The starting design was a 71-residue minibinder with two helices lying against a largely helical site on a phage XkdN-like protein from Bacillota. All structures and binding outcomes here are computational predictions, and none came from an assay.

Target: MSKQNTFGPLELPSGRKIEFRRPLAGDRVNVTQMMDMTPEKLAAAALMIDEYVAIKCITKVDGKPTDGDYKHLAAGWDDEDVTFYKLVFNEMFGVKEETQARAKEAARFLLSGGTSTAGCSSPDIAKSPTANG

Starting design: SDEEELRRLLRKHKRKKNRLFDLVDYYMRNLSGDDADPEYKEEVAGEIERAKDELYEVEEQIVEIIRRMAQ

A model of the two together, with the target as the first chain:
């Protein structure tokens, strides 16, 4: 095997140690389906998706394998542990703005029917730090 | 120290996250309908955007510390 898929132990602020795996495309889909978002709760739920994806990828806690119930795995953890882990996880595996911009440019070229000059500023406009600035 | 600063920022992140969640929950429960006052709805949406920006700023500060500690 030429690519590492298991990581850790990572020590969290509480002293808890976790091991985790690389995220797969299906992880985000599964988390989104688990949350069963209604229109009234979509914005709040969207804020939690990245946390649940990271938690879903935890494979061991203090040397003990997880049971697969990621919805409740970290329910009793200090918020600092979850936030620290999520930010480490996103640094290792997150989709960076550069990659997103390149994907958008590639999609435009693949779909181009004669791209006009009117679209030249789209990369800056498409960049948003939040769901809807 | 980086460890002390990290814990300070993690506590700050919790406060900013709680505020953001409270604003979003309030907005969706009380202001998302067509009968809400448009001026007040826009004011609260603006507070949500500022709360998001503040939270992301704290996250960037935490990430900078994590990168330094990993060196």
């Amino acid at each position: 095997m030429s690519k590492q898929n298991t990581f850790g132990p990572l020590e969290l602020p509480s002293g808890r140690k976790i091991e985790f795996r690389r995220p797969l495309a299906g992880d985000r889909v599964n988390v989104t389906q688990m949350m069963d978002m209604t229109p009234e709760k979509l914005a709040a739920a969207a804020l939690m998706i990245d946390e649940y994806v990271a938690i879903k990828c935890i494979t061991k806690v203090d040397g003990k394998p997880t049971d697969g119930d990621y919805k409740h795995l970290a329910a009793g953890w200090d918020d600092e542990d979850v936030t620290f882990y999520k930010l480490v996880f996103n640094e290792m595996f997150g989709v960076k703005e550069e990659t997103q911009a390149r994907a958008k440019e590639a999609a435009r070229f693949l779909l181009s029917g004669g791209t006009s000059t009117a679209g030249c500023s789209s990369p800056d406009i498409a960049k948003s730090p939040t769901a809807n600035g | 120290s980086d460890e002390e600063e990290l814990r300070r920022l993690l506590r700050k992140h919790k406060r900013k996250k709680n505020r953001l969640f409270d604003l979003v929950d309030y907005y969706m429960r009380n202001l998302s309908g067509d009968d809400a006052d448009p001026e007040y709805k826009e004011e609260v949406a603006g507070e949500i955007e500022r709360a998001k920006d503040e939270l992301y700023e704290v996250e960037e500060q935490i990430v900078e510390i994590i990168r330094r500690m990993a060196q």

On binder helix 1, L6, L10, H13 and K14 covered the target's D79 to F84 stretch, R7 hydrogen-bonded to the backbone of target P13, and K17 formed salt bridges with target E51 and D79. Further along, L20, F21, V24 and M28 met target E40, A43, L47 and M48. On helix 2, I62, V63 and I66 lay over target F84, L87 and V88, flanked by salt bridges from E59 to target K86 and from R67 to target E91. Each variant changed the binder and was compared with its parent, the best design up to that point.

I62M compromised predicted affinity. The methionine still touched target L87, but L20 and F21 lost target L47 and L10 lost target F84, with only L55 gaining a contact, to L47. A flexible, unbranched side chain may have seated the helices less well than isoleucine.

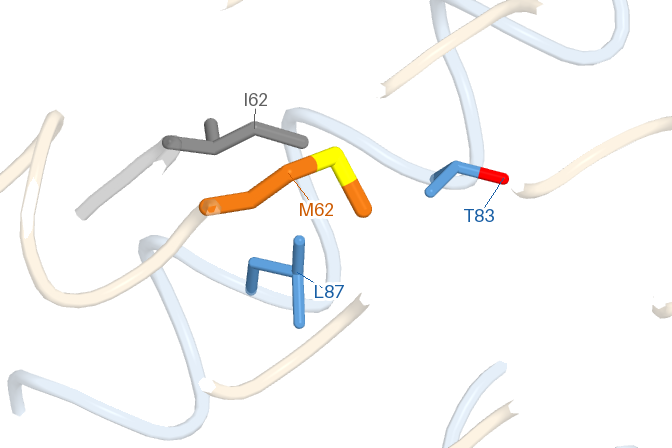
I62M beside target T83 and L87, with the old side chain gray, the new one orange and target residues blue. Here and below, any dashes link polar atoms that lie close in one sampled model; some don't hold up in repeat predictions, and the text doesn't count them.

The effect of R7K+K17E on predicted binding was strongly detrimental. The variant had no reliable placement on the target. R7K shortened the side chain that had reached the P13 backbone, and K17E put a negative charge where lysine had paired with target E51 and D79. Repulsion is a plausible cause, though the changes were not separated.

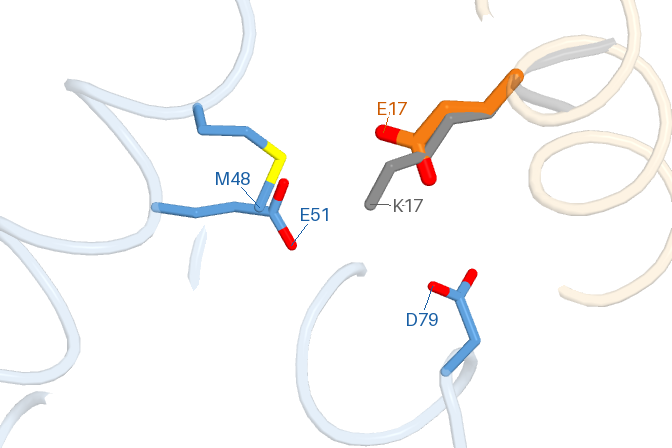
K17E laid onto the parent's pose, near target M48, E51 and D79.

M28A was a gain for modelled binding. Near the end of helix 1, methionine had rested on target E40, whereas alanine met target K41. Binder S32 now reached E40 and Y56 reached target L47, while F21 lost L47 and V24 lost target A43. Removing bulk probably let this end settle differently. M28A was carried forward.

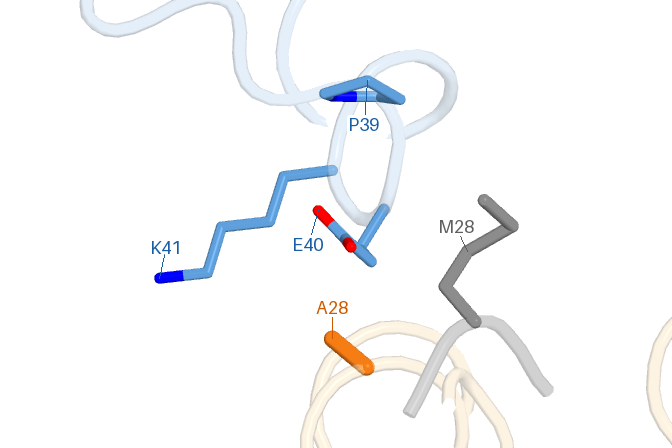
M28A with target P39, E40 and K41.

The E59F variant was predicted to associate far less readily than the parent. No dependable complex emerged. Glutamate had paired with target K86 while lying against L87, and phenylalanine could offer the nonpolar contact but not the charge.

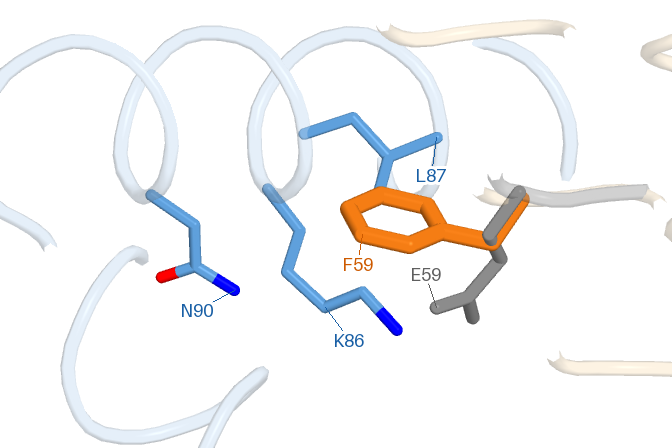
E59F laid onto the parent's pose, near target K86, L87 and N90.

Judged against the parent, L10F+A28E+E59Y brought a large reduction in predicted binding. Its position on the target was unresolved. The changes enlarged a leucine fitted against target E80, T83 and F84, restored bulk beside target K41, and removed the partner of target K86. Any of these could have contributed.

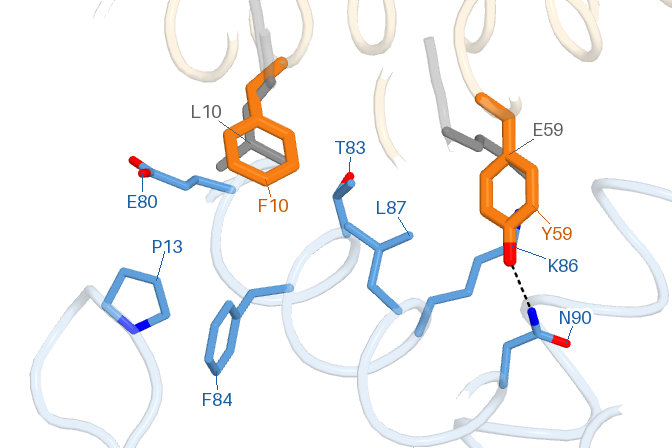
L10F and E59Y with target residues including T83, F84, K86 and L87.

With R7D+I62P+R67I, expected affinity was severely compromised. D7 no longer reached target P13, P62 left target L87, and I67 touched target E91 without the salt bridge. Binder K14 and V63 also lost target D79 and L87, respectively. Proline lacks the backbone NH a helix needs and may have distorted helix 2, but its share of the loss is unknown.

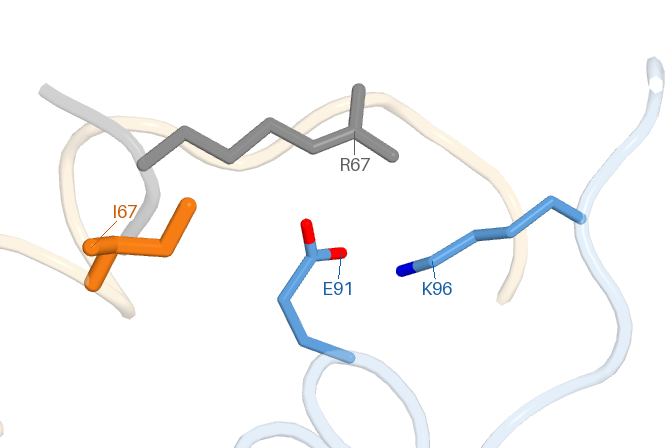
R67I with target E91 and K96.

R7Y+K17Y+V63I had a very detrimental effect on computed binding. The variant could not be placed with any certainty. Tyrosines replaced the positive side chains facing target P13 and the E51/D79 pair, while isoleucine added bulk against target L87 and E91. Lost charge and crowding were both possible causes.

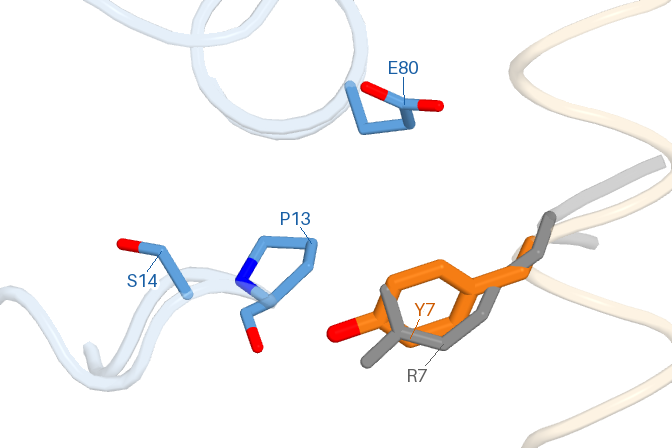
R7Y with target P13, S14 and E80.

L20F+G46E left predicted binding about where it was. Leucine had only grazed target L47, and the larger ring lay against target A43 and A44. Position 46 made no lasting target contact as either residue. The added packing brought no net benefit in this pairing, so the changes were dropped.

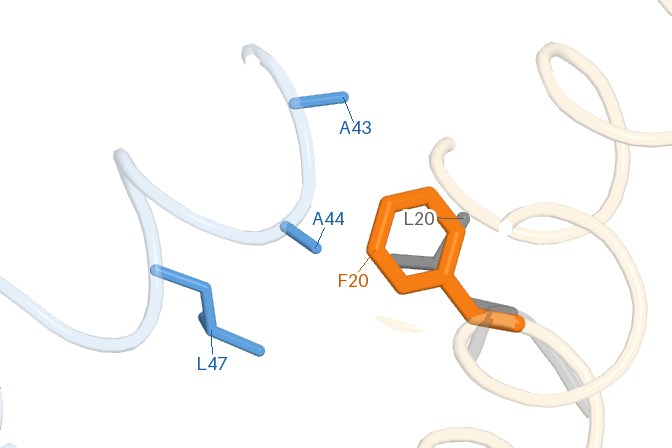
L20F with target A43, A44 and L47.

The L55Y+I62V variant was modelled to associate much less readily than the parent. Tyrosine exchanged leucine's contact with target L47 for a hydrogen bond to target K86, and the smaller valine stayed on target L87. Binder S32 lost target E40, and Y56 lost L47. The new hydrogen bond apparently could not offset the lost packing.

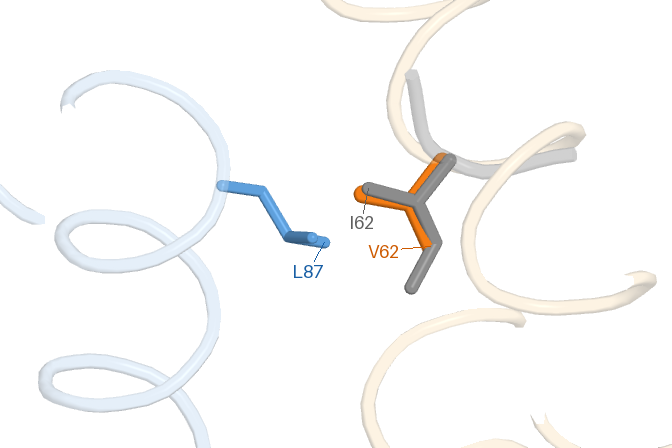
I62V against target L87.

The predicted effect of L20F+S32A, relative to the parent, was neutral. F20 now covered target L47 as well as A43 and A44, and loop residue 32 kept its contact with target E40 without the hydroxyl. The contacts did not explain why the broader coverage gave no gain.

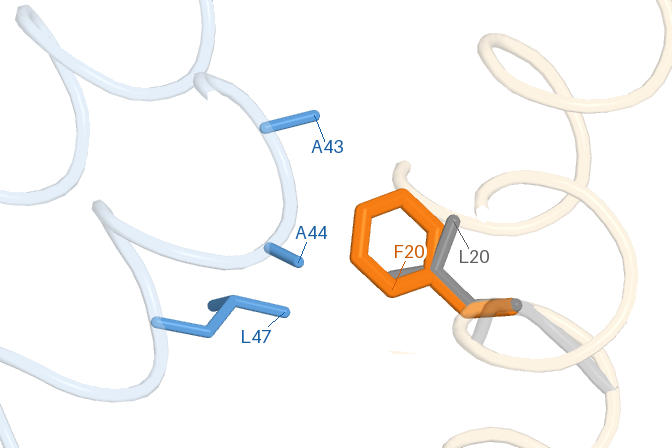
L20F with target A43, A44 and L47, the parent laid onto the variant's pose.

K14N+F21W+R67K lowered expected affinity. Each new residue kept its predecessor's partners: N14 met target D79, W21 met target A44 and M48, and K67 paired with target E91. However, binder S32 and Y56 lost target E40 and L47, suggesting that the fit had loosened elsewhere. The responsible change could not be singled out.

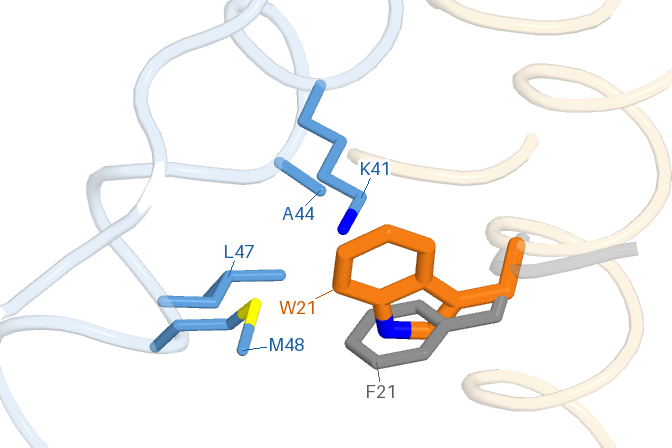
F21W with target K41, A44, L47 and M48.

The effect of F21Y+R67P on modelled binding was highly unfavorable. The ring at 21 moved from target A44 and M48 to L47 and M48, and V24 regained target A43. Proline gave up the salt bridge to target E91 and may have disturbed the end of helix 2. Binder V63, Y56 and S32 also lost target L87, L47 and E40, respectively.

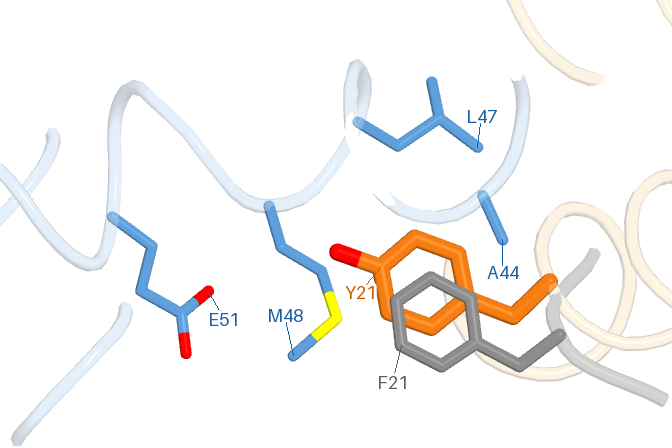
F21Y with target A44, L47, M48 and E51.

K17Y+I62T was a large loss for predicted binding. The binder shifted, and Y17 traded the salt bridges to target E51 and D79 for packing against target L47 and M48 and a hydrogen bond to the L47 backbone. The more polar T62 stayed on target L87. Binder K14 picked up a salt bridge to D79, but E59 lost its bridge to target K86, and S32 and Y56 lost their contacts. K17 may have helped set the binder's position, although I62T was a confounding change.

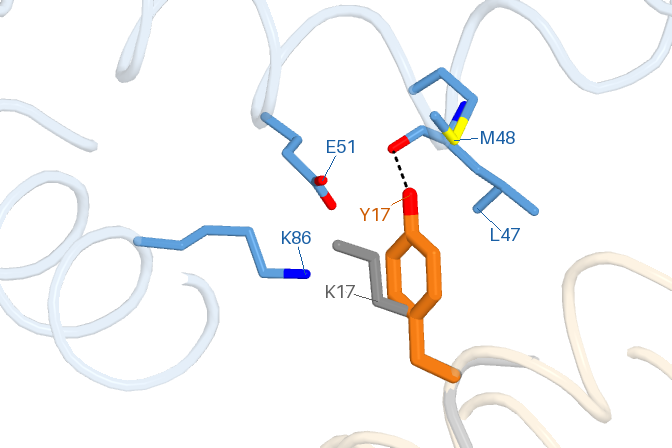
K17Y with target L47, M48, E51 and K86, the parent laid onto the variant's pose.

The K52L+Y56F variant was predicted to associate more readily than the parent. Lysine at 52 had made no stable contact, whereas leucine lay against target A103 and K104. F56 kept target L47 and added Q100 and K104. Binder Y27 reached target L110, and A45 reached L110 and L111, although V63 lost L87. Removing a positive charge near K104 and presenting a more nonpolar face probably drew this additional target helix into the interface. Both changes were carried forward, their separate contributions unknown.

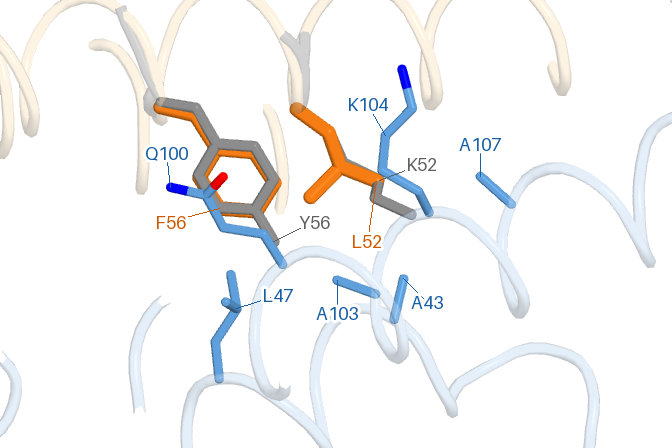
K52L and Y56F with target L47, Q100, A103 and K104, the parent laid onto the variant's pose.

Against the new parent, E59H caused a large reduction in computed binding. Histidine still touched target L87 but made no salt bridge to K86. New contacts from F21 to target L47 and E49 to target L111 did not compensate. Together with E59F, this suggested that the negative charge mattered at 59.

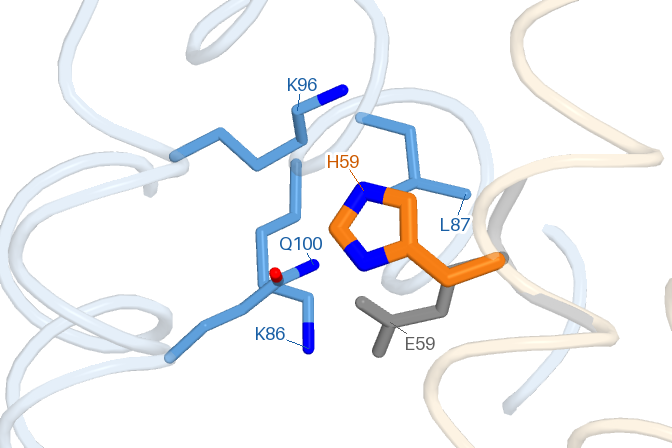
E59H with target K86, L87, K96 and Q100.

L20F+L55V+E60D improved predicted affinity. F20 covered target A43, A44 and L47, while V55 gave up leucine's marginal contact with L47. The shorter D60 kept the salt bridge to target K96 and added a hydrogen bond to Q100. Binder L52, F56 and V63 gained target L47, A103 and L87, respectively, suggesting a closer fit along helix 2. Since variants containing L20F had been neutral on an earlier parent, the gain may have come from its companions or from the combination. All three changes were carried forward.

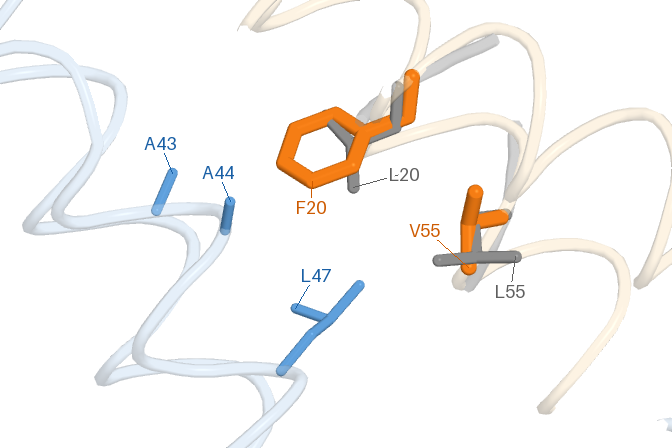
L20F and L55V with target A43, A44 and L47.

The effect of D34G on expected binding was neutral. Neither residue at this loop position held a contact with the target, which probably explains why losing the charge mattered little. The parent was kept.

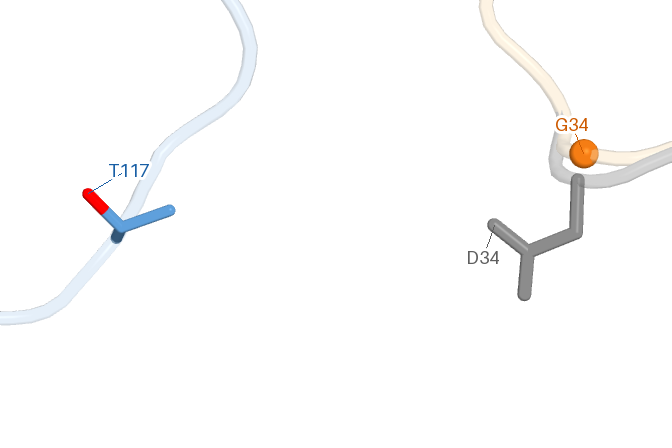
D34G with target T117.

The best design carried L20F+M28A+K52L+L55V+Y56F+E60D. It had a confidently modelled interface and was predicted to bind far better than the start.

Final design: SDEEELRRLLRKHKRKKNRFFDLVDYYARNLSGDDADPEYKEEVAGEIERALDEVFEVEDQIVEIIRRMAQ

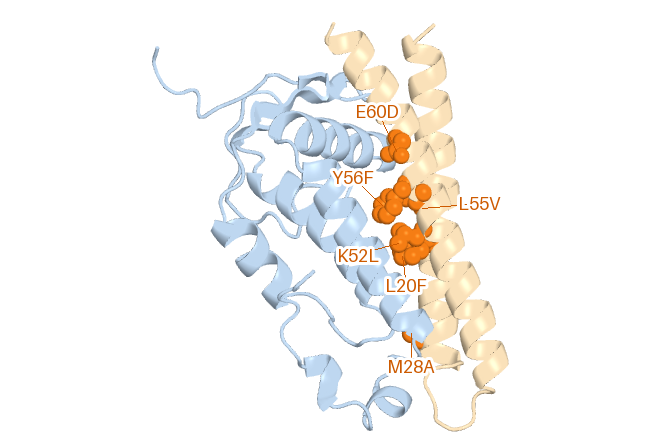
The final complex, with the target pale blue, the binder pale orange and side chains that differ from the start as orange spheres.

For this target, the predictions favored nonpolar packing held in place by matched charges. The clearest preferences, from single changes, were glutamate at binder 59 opposite target K86, isoleucine over methionine at 62 against target L87, and a small residue at 28 beside target K41. Changes made in groups favored L52 and F56 between target L47 and the Q100 to K104 stretch, along with F20, V55 and an acidic D60 facing target K96 and Q100.

The best design also kept L6, L10, V63 and I66 on the target's T83 to V88 patch, F21 on target A44 and M48, R7 at target P13, and positive side chains at 17 (for target E51 and D79) and 67 (for target E91), though none of these was varied alone. The predictions argued against rings in place of E59 and, less directly, against prolines in helix 2 or removing the positive charge at 17.